# Mutating a nanobody against FtsJ

The target is the cell division protein FtsJ from Paenibacillaceae.

Target sequence: MTNTENKPKIHLYMDDWRPCPEGFALARTGEECLTLLRDCEVGILSLDHEMGPDEPSGSEVAARIVANGTFPKEIYLHTSSEYGRRSMYEILYAGKPEHVILHRDSMPEDVRRRAAAEQSQS

Starting nanobody, numbered sequentially along the chain: QVQLVESGGGSVQAGGSLRLSCAASGTTFSLLSMGWFRQAPGKEREGVAALLTYNGKTYYADSVKGRFTVSLDNAKNTVYLQMNSLKPEDTALYYCAAAPFLLRSWTSPDEYDYWGQGTQVTVSA

Computed backbone of the complex, before any changes:
Amino acid sequence: MTNTENKPKIHLYMDDWRPCPEGFALARTGEECLTLLRDCEVGILSLDHEMGPDEPSGSEVAARIVANGTFPKEIYLHTSSEYGRRSMYEILYAGKPEHVILHRDSMPEDVRRRAAAEQSQS
Amino acid sequence: QVQLVESGGGSVQAGGSLRLSCAASGTTFSLLSMGWFRQAPGKEREGVAALLTYNGKTYYADSVKGRFTVSLDNAKNTVYLQMNSLKPEDTALYYCAAAPFLLRSWTSPDEYDYWGQGTQVTVSA
Repeated sequence: MTNTENKPKIHLYMDDWRPCPEGFALARTGEECLTLLRDCEVGILSLDHEMGPDEPSGSEVAARIVANGTFPKEIYLHTSSEYGRRSMYEILYAGKPEHVILHRDSMPEDVRRRAAAEQSQS
Repeated sequence: QVQLVESGGGSVQAGGSLRLSCAASGTTFSLLSMGWFRQAPGKEREGVAALLTYNGKTYYADSVKGRFTVSLDNAKNTVYLQMNSLKPEDTALYYCAAAPFLLRSWTSPDEYDYWGQGTQVTVSA
């Protein structure tokens, strides 16, 4: 049996086309993202809005995170869509627990570097 | 960046056993999928076994079910392939592969971002 009480600890990047930052697991669809949020302990989640044809948008994923209560510790939004950014932010802000940190913008470079360092084994 | 290094290959008589190891280094905690492929001379590379790291789900080619077991040691970021009841048909160069995402088709080499150099397994009649 490989299912333990300790969930894997990851940082998660949801995007259908951008390169995944070092040290992040990649969700290429909203359903993959929701699965990993349910089954892993997620520190940082970075969301995109536009997820390709016939896929749930980042706003739909945000709504599902709120409905399921499957929050990471910290959320960034890395979309180029201003509508998408505002939509995701408003959904998450209204529904998040007080302790979940929500950012309006993408990850700063120092955050990305620290996340990669946390996820490395040399 | 992730590096994969296989070991444990060698020569063995039919019916014997070997255990292959694949040690991962770099940003390995982001790896969600790991697998084993093999390629015999004159044949295409084929999927042998795979494992999803987040929930432990495993996949096996029909030709190896019941004989091979894939497993993961999270503390060492090492995936193993235990090969029992080996047959001459198992002779091949065995490769470890990994990806930072969930697999859609575990048998497709195109699904994996990182590859090792391979370790030779030779099974004598």

All structures here are computed, so read every effect on binding as a prediction, not a measurement.

## Trial 1: F29W and E111L

What happens with a larger ring in CDR1 and one acid fewer in CDR3? The pair is expected to reduce affinity sharply. In the starting nanobody, F29 rests against target Q119 and shares a backbone hydrogen bond with it, while E111 forms a salt bridge with target R28. Leucine cannot make that bridge, but the variant has no reliable pose, so neither mutation can be singled out. The starting design remains the current lead.

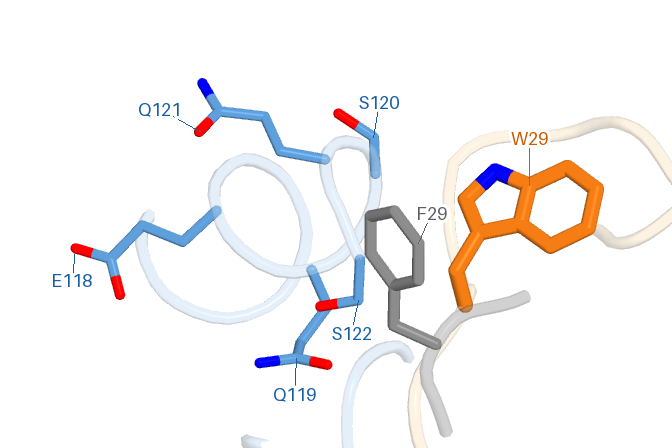
F29W beside target E118 to S122, with the old side chain gray, the new one orange and target residues blue. Throughout, dashed lines are the polar contacts of just the one model drawn; the text counts only contacts that most of the models share.

## Trial 2: F29L, N55S and F101W

How does the nanobody fare with two phenylalanines replaced and a serine in CDR2? A large reduction in affinity is expected, and the mutations are dropped. F29 loses the ring it had beside target Q119, and N55 only grazed the target. F101 lay against target L26 and R28, where tryptophan may be too bulky, though the pose is too uncertain to tell.

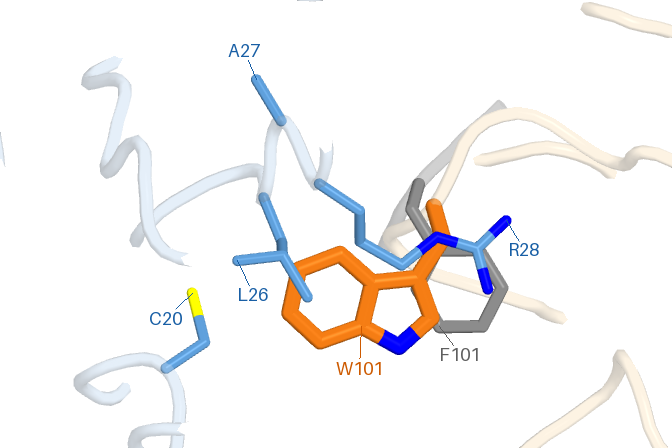
F101W, overlaid on the earlier pose, with target C20, L26, A27 and R28.

## Trial 3: L32K, G56H and E111L

What if CDR1 gains a lysine and CDR2 a histidine, alongside E111L? This is expected to reduce affinity greatly, so the current lead stands. L32 sat against target A25 and L36, a nonpolar surface where burying a charge is probably costly. G56 had no lasting contact, and E111L again removes the acid paired with target R28. The variant cannot be placed reliably.

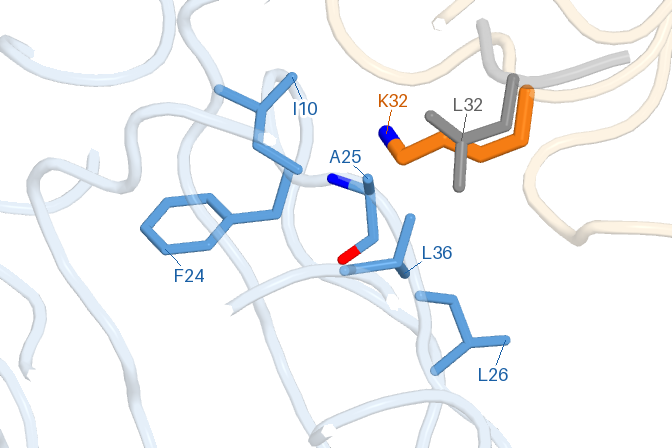
L32K, overlaid on the earlier pose, among target I10, F24, A25, L26 and L36.

## Trial 4: T27S, S30L and F101K

Do two CDR1 mutations and a CDR3 lysine help or hurt? They are expected to reduce affinity steeply and are discarded. T27 touched target E22 and G23, and S30 touched target G23 and F24. F101K replaces a ring with a positive charge beside target R28, which could cause repulsion, but no dependable pose confirms this.

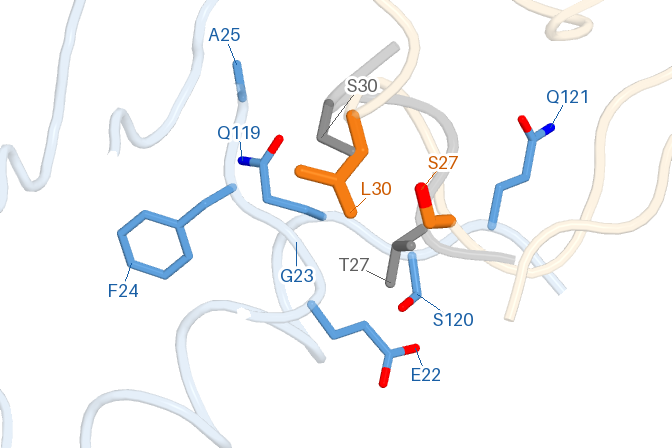
T27S and S30L, overlaid on the earlier pose, near target E22 to A25 and Q119.

## Trial 5: T27F, G56E and R104Q

What comes of one mutation in each binding loop? Affinity is expected to be much reduced, leaving the current lead in place. The nanobody shifts, and F27 does not keep threonine's contacts with target E22 and G23. Q104 only brushes target R28, against which arginine had rested, and position 56 still makes no stable contact. Binder Q1 also loses its hydrogen bond to target E22, suggesting a general loosening.

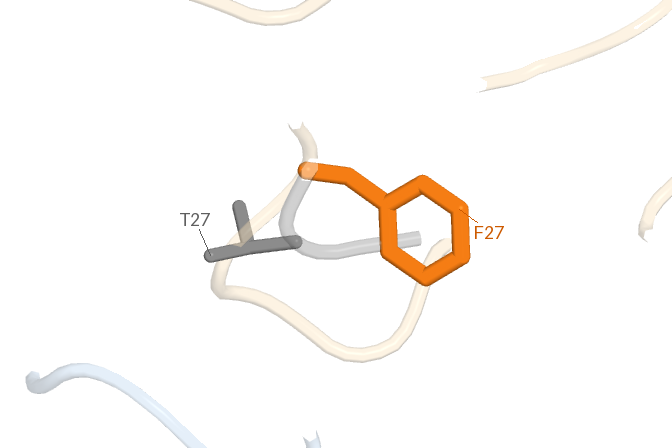
T27F, with the old binder overlaid on the new pose and no target residue close enough to draw.

## Trial 6: Y54L, L102F and R104Q

Suppose CDR2 loses a ring and CDR3 gains one, together with R104Q: what follows? The set is expected to reduce affinity severely and is not kept. Y54 covered target T35, L36, D39 and C40, a broad patch that leucine may fill poorly. L102 met target L36, where phenylalanine might crowd. Without a trustworthy pose, both explanations are tentative.

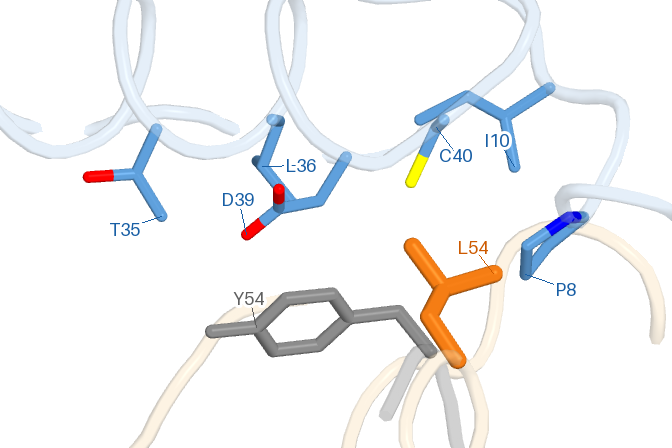
Y54L, overlaid on the earlier pose, facing target T35, L36, D39 and C40.

## Trial 7: S30Y and L102I

What do a CDR1 tyrosine and a CDR3 isoleucine bring? They are expected to leave affinity about unchanged and are not adopted. Y30 keeps serine's contacts with target G23 and F24 and reaches target A25. I102 retains the backbone hydrogen bond to target R28 and the contact with target L36, adding target E32. Binder T27 trades its contacts with target E22 and G23 for a hydrogen bond to target E118, so gains and losses may cancel.

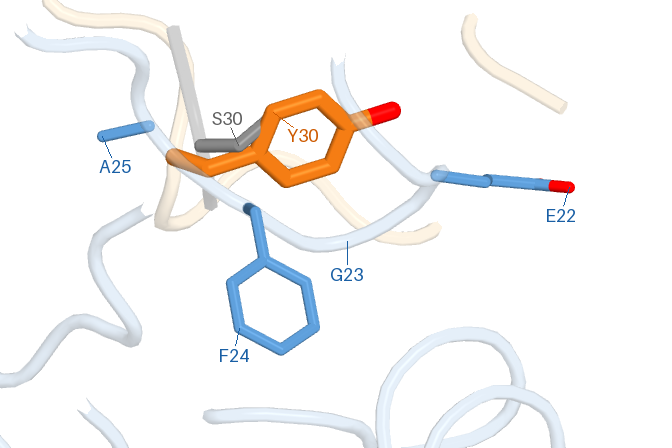
S30Y beside target E22, G23, F24 and A25.

## Trial 8: F29P, S30T and F101Y

How do proline and threonine in CDR1 combine with tyrosine in CDR3? Together they are expected to enhance affinity, and this variant becomes the current lead. The pose shifts, with P29 lying against target C20, whereas F29 held target Q119. T30 hydrogen-bonds to the backbone of target G23 and pairs backbone to backbone with target F24, residues that serine simply touched. Binder T28 gains its own backbone bond to target G23, while Y101 keeps the ring against target L26 and R28.

Proline restricts the backbone and may help CDR1 line up along this target loop. The new bonds plausibly outweigh losses such as the bond from binder Q1 to target E22, but no single mutation can take the credit.

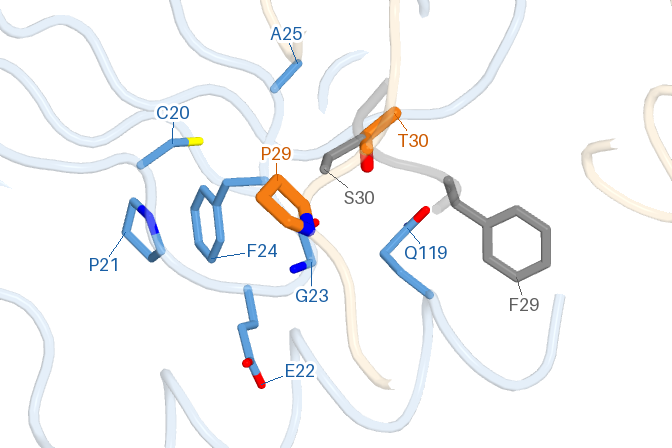
F29P and S30T, with the old binder overlaid on the new pose, near target C20 to A25 and Q119.

## Trial 9: L32N, N55D and G56Q

What is the effect of making CDR1 and CDR2 more polar? It is expected to reduce affinity markedly, so the current lead is retained. Neither N55 nor G56 held the target steadily, but L32 lay on target A25 and L36. Asparagine, like lysine, probably suits that nonpolar patch poorly, although the variant's placement is unresolved.

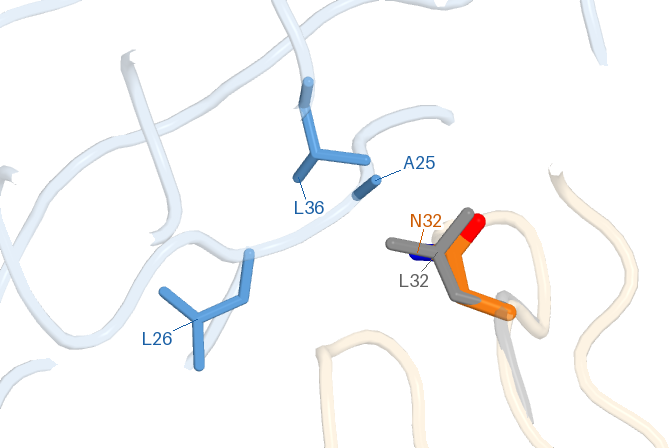
L32N, overlaid on the earlier pose, with target A25, L26 and L36.

## Trial 10: T28L, L103F and E111Q

Where do two larger nonpolar side chains and a neutralized acid take the design? They are expected to enhance affinity, and all three enter the current lead. L28 keeps threonine's backbone bond to target G23, and position 103 has no persistent contact before or after. Q111 gives up the salt bridge and only skims target R28, so that bridge appears dispensable here. The contacts do not explain the gain.

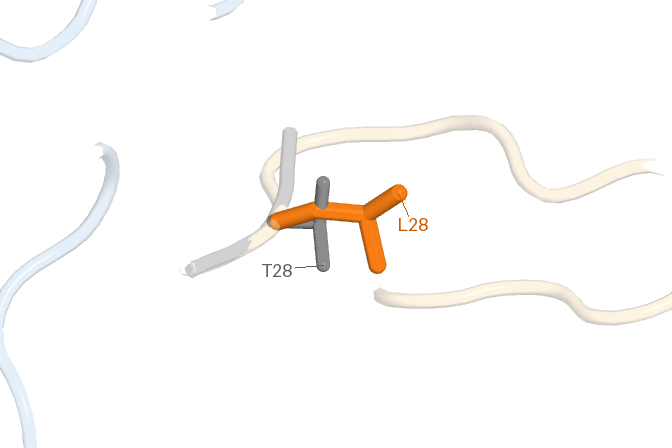
T28L, with no target residue close enough to draw.

## Trial 11: L28T and Y101R

What if threonine returns to CDR1 while arginine enters CDR3? Expect strongly reduced affinity, so neither mutation is carried forward. Position 28 keeps its backbone bond to target G23. R101 still touches target L26 but loses tyrosine's contact with target R28, and binder L102 loses its hydrogen bond to that residue. Repulsion between the arginines is plausible and fits the earlier lysine result, though L28T may contribute.

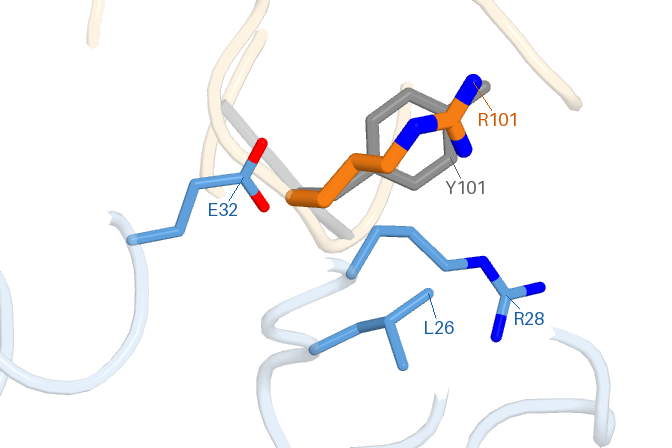
Y101R with target L26, R28 and E32.

## Trial 12: P29V, Y54A and L102D

How does the design respond to valine, alanine and aspartate across its three loops? The combination is expected to reduce affinity drastically and is set aside. P29V removes the rigid ring that met target C20, Y54A strips the side chain covering target L36, D39 and C40, and L102D puts a charge where leucine touched target L36. Any of these could matter, and no clear pose emerges.

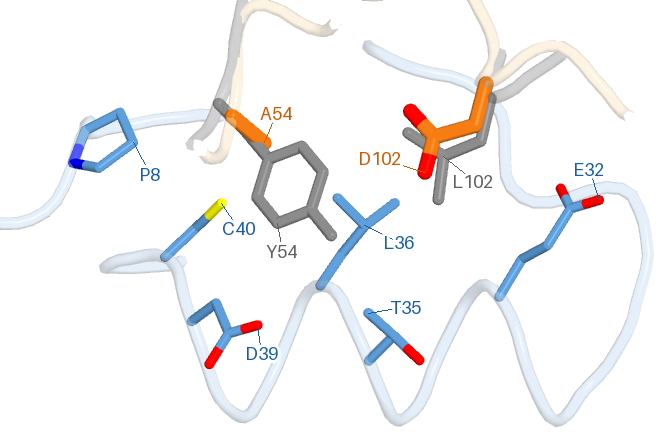
Y54A and L102D, overlaid on the earlier pose, near target E32, T35, L36, D39 and C40.

## Trial 13: L28I, Y54D and Q111W

What about isoleucine in CDR1, aspartate in CDR2 and tryptophan in CDR3? A major reduction in affinity is expected, and the current lead stays. L28 bonded through its backbone, and Q111 hardly reached the target. Y54D replaces a broad ring with a short acid near target D39, so lost packing and charge repulsion are possible causes, though the binding geometry is uncertain.

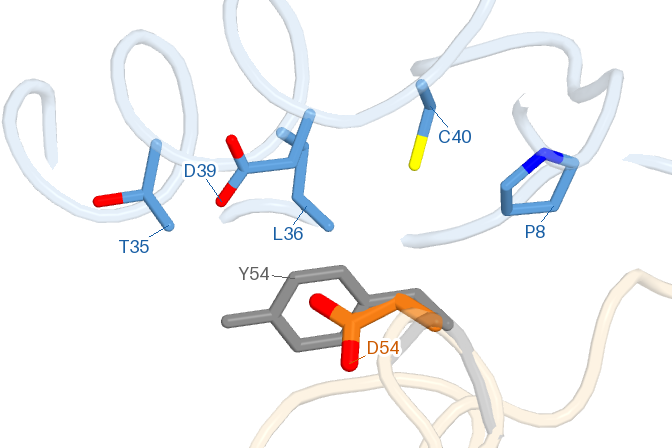
Y54D, overlaid on the earlier pose, with target T35, L36, D39 and C40.

## Trial 14: T107N and S108D

Does it matter if two CDR3 hydroxyl residues become an amide and an acid? The pair is expected to enhance affinity and joins the current lead. Neither position contacts the target consistently, before or after, so direct contacts offer no explanation. An effect on loop shape or overall charge is conceivable.

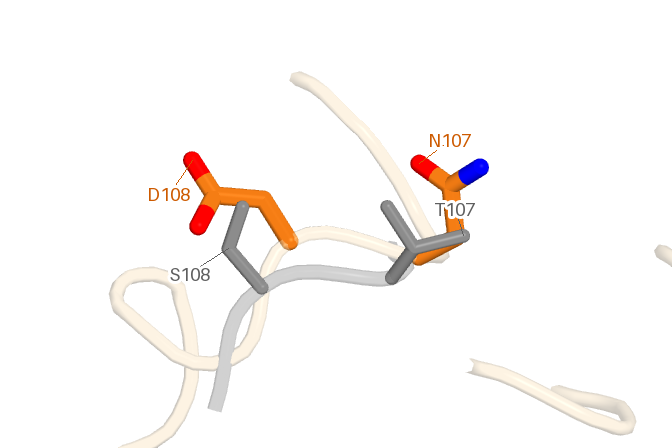
T107N and S108D, with no target residue close enough to draw.

## Trial 15: L32I and Y54F

What results from moving a methyl branch and removing a hydroxyl? These mutations are expected to reduce affinity greatly and are rejected. I32 keeps target A25 but loses target L36, and binder L102 also leaves that leucine for target E32 and T35. F54 touches the same residues as tyrosine did. Poorer coverage of target L36 is a likely cause, though the missing hydroxyl cannot be excluded.

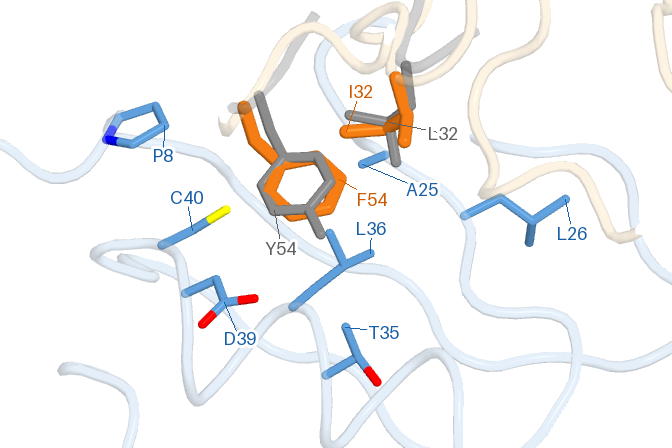
Y54F and L32I with target A25, L26, T35, L36, D39 and C40.

## Trial 16: L102A, F103Y and R104L

How does mutating three consecutive CDR3 residues play out? Affinity is expected to be sharply reduced, so the current lead holds. Alanine probably cannot reach target L36 as L102 did, and F103 had no regular contact. In the current lead, R104 sits near the like charge of target R28 but forms a salt bridge with target E32, which leucine cannot replace. No reliable pose is available to separate these effects.

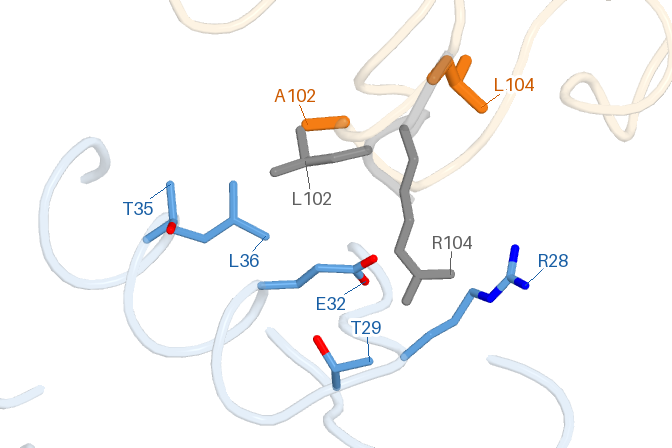
L102A and R104L, overlaid on nothing else, near target R28, T29, E32, T35 and L36.

## Trial 17: L28T, T30I and F103Y

What happens when CDR1 gains one threonine and loses another, and CDR3 gains a hydroxyl? The trio is expected to reduce affinity heavily and is not retained. The backbone bonds to target G23 and F24 survive, and I30 touches more than threonine did, including target Q119. Binder T27 gains a hydrogen bond to target E22, while binder P100 loses target C20. These mixed changes do not readily explain so large a loss.

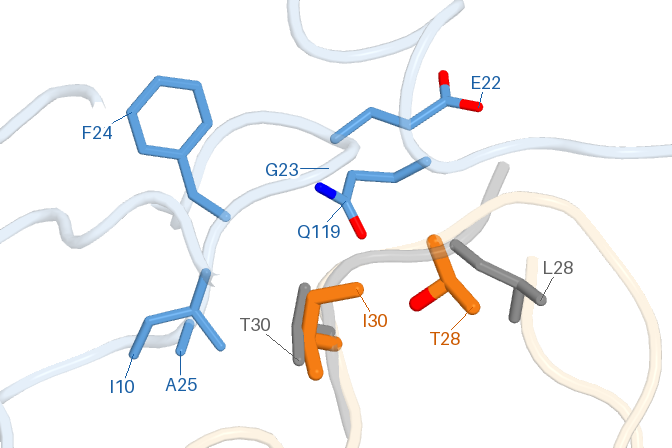
T30I and L28T near target I10, E22 to A25 and Q119.

## The resulting design

The best design overall comes from trial 14 and carries T28L, F29P, S30T, F101Y, L103F, T107N, S108D and E111Q. Together these are expected to enhance affinity greatly over the start, and the interface is modeled with confidence.

Final sequence: QVQLVESGGGSVQAGGSLRLSCAASGTLPTLLSMGWFRQAPGKEREGVAALLTYNGKTYYADSVKGRFTVSLDNAKNTVYLQMNSLKPEDTALYYCAAAPYLFRSWNDPDQYDYWGQGTQVTVSA

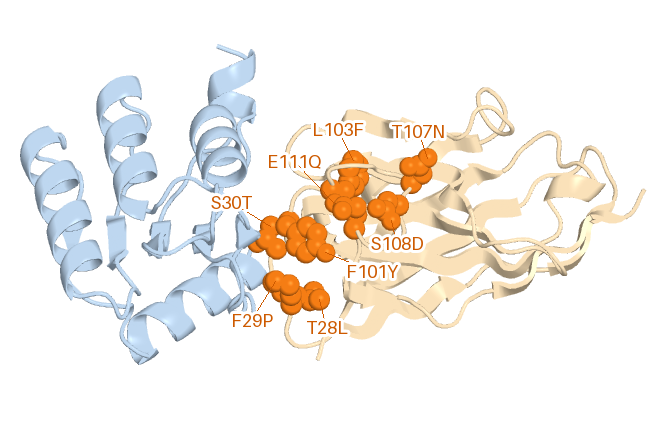
The whole final complex, with the target pale blue, the binder pale orange and side chains that differ from the start as orange spheres.

## What FtsJ wants from a binder

The predictions favor backbone pairing along the target, with binder positions 28, 30 and 100 bonded to target G23, F24 and L26. In CDR1, they prefer the combination of L28, P29 and T30. They also favor covering target L36 with leucines at binder positions 32 and 102 and tyrosine at 54. In CDR3, an aromatic residue the size of phenylalanine or tyrosine at 101 suits target L26 and R28, while R104 pairs with target E32.

The predictions argue against positive charge at binder position 101, polar or β-branched residues at 32, and small or acidic residues at 54 and 102. Extra contacts alone do not ensure a predicted gain, and residues without steady contacts can still matter. Because every trial combines mutations, each preference for a single position remains an inference.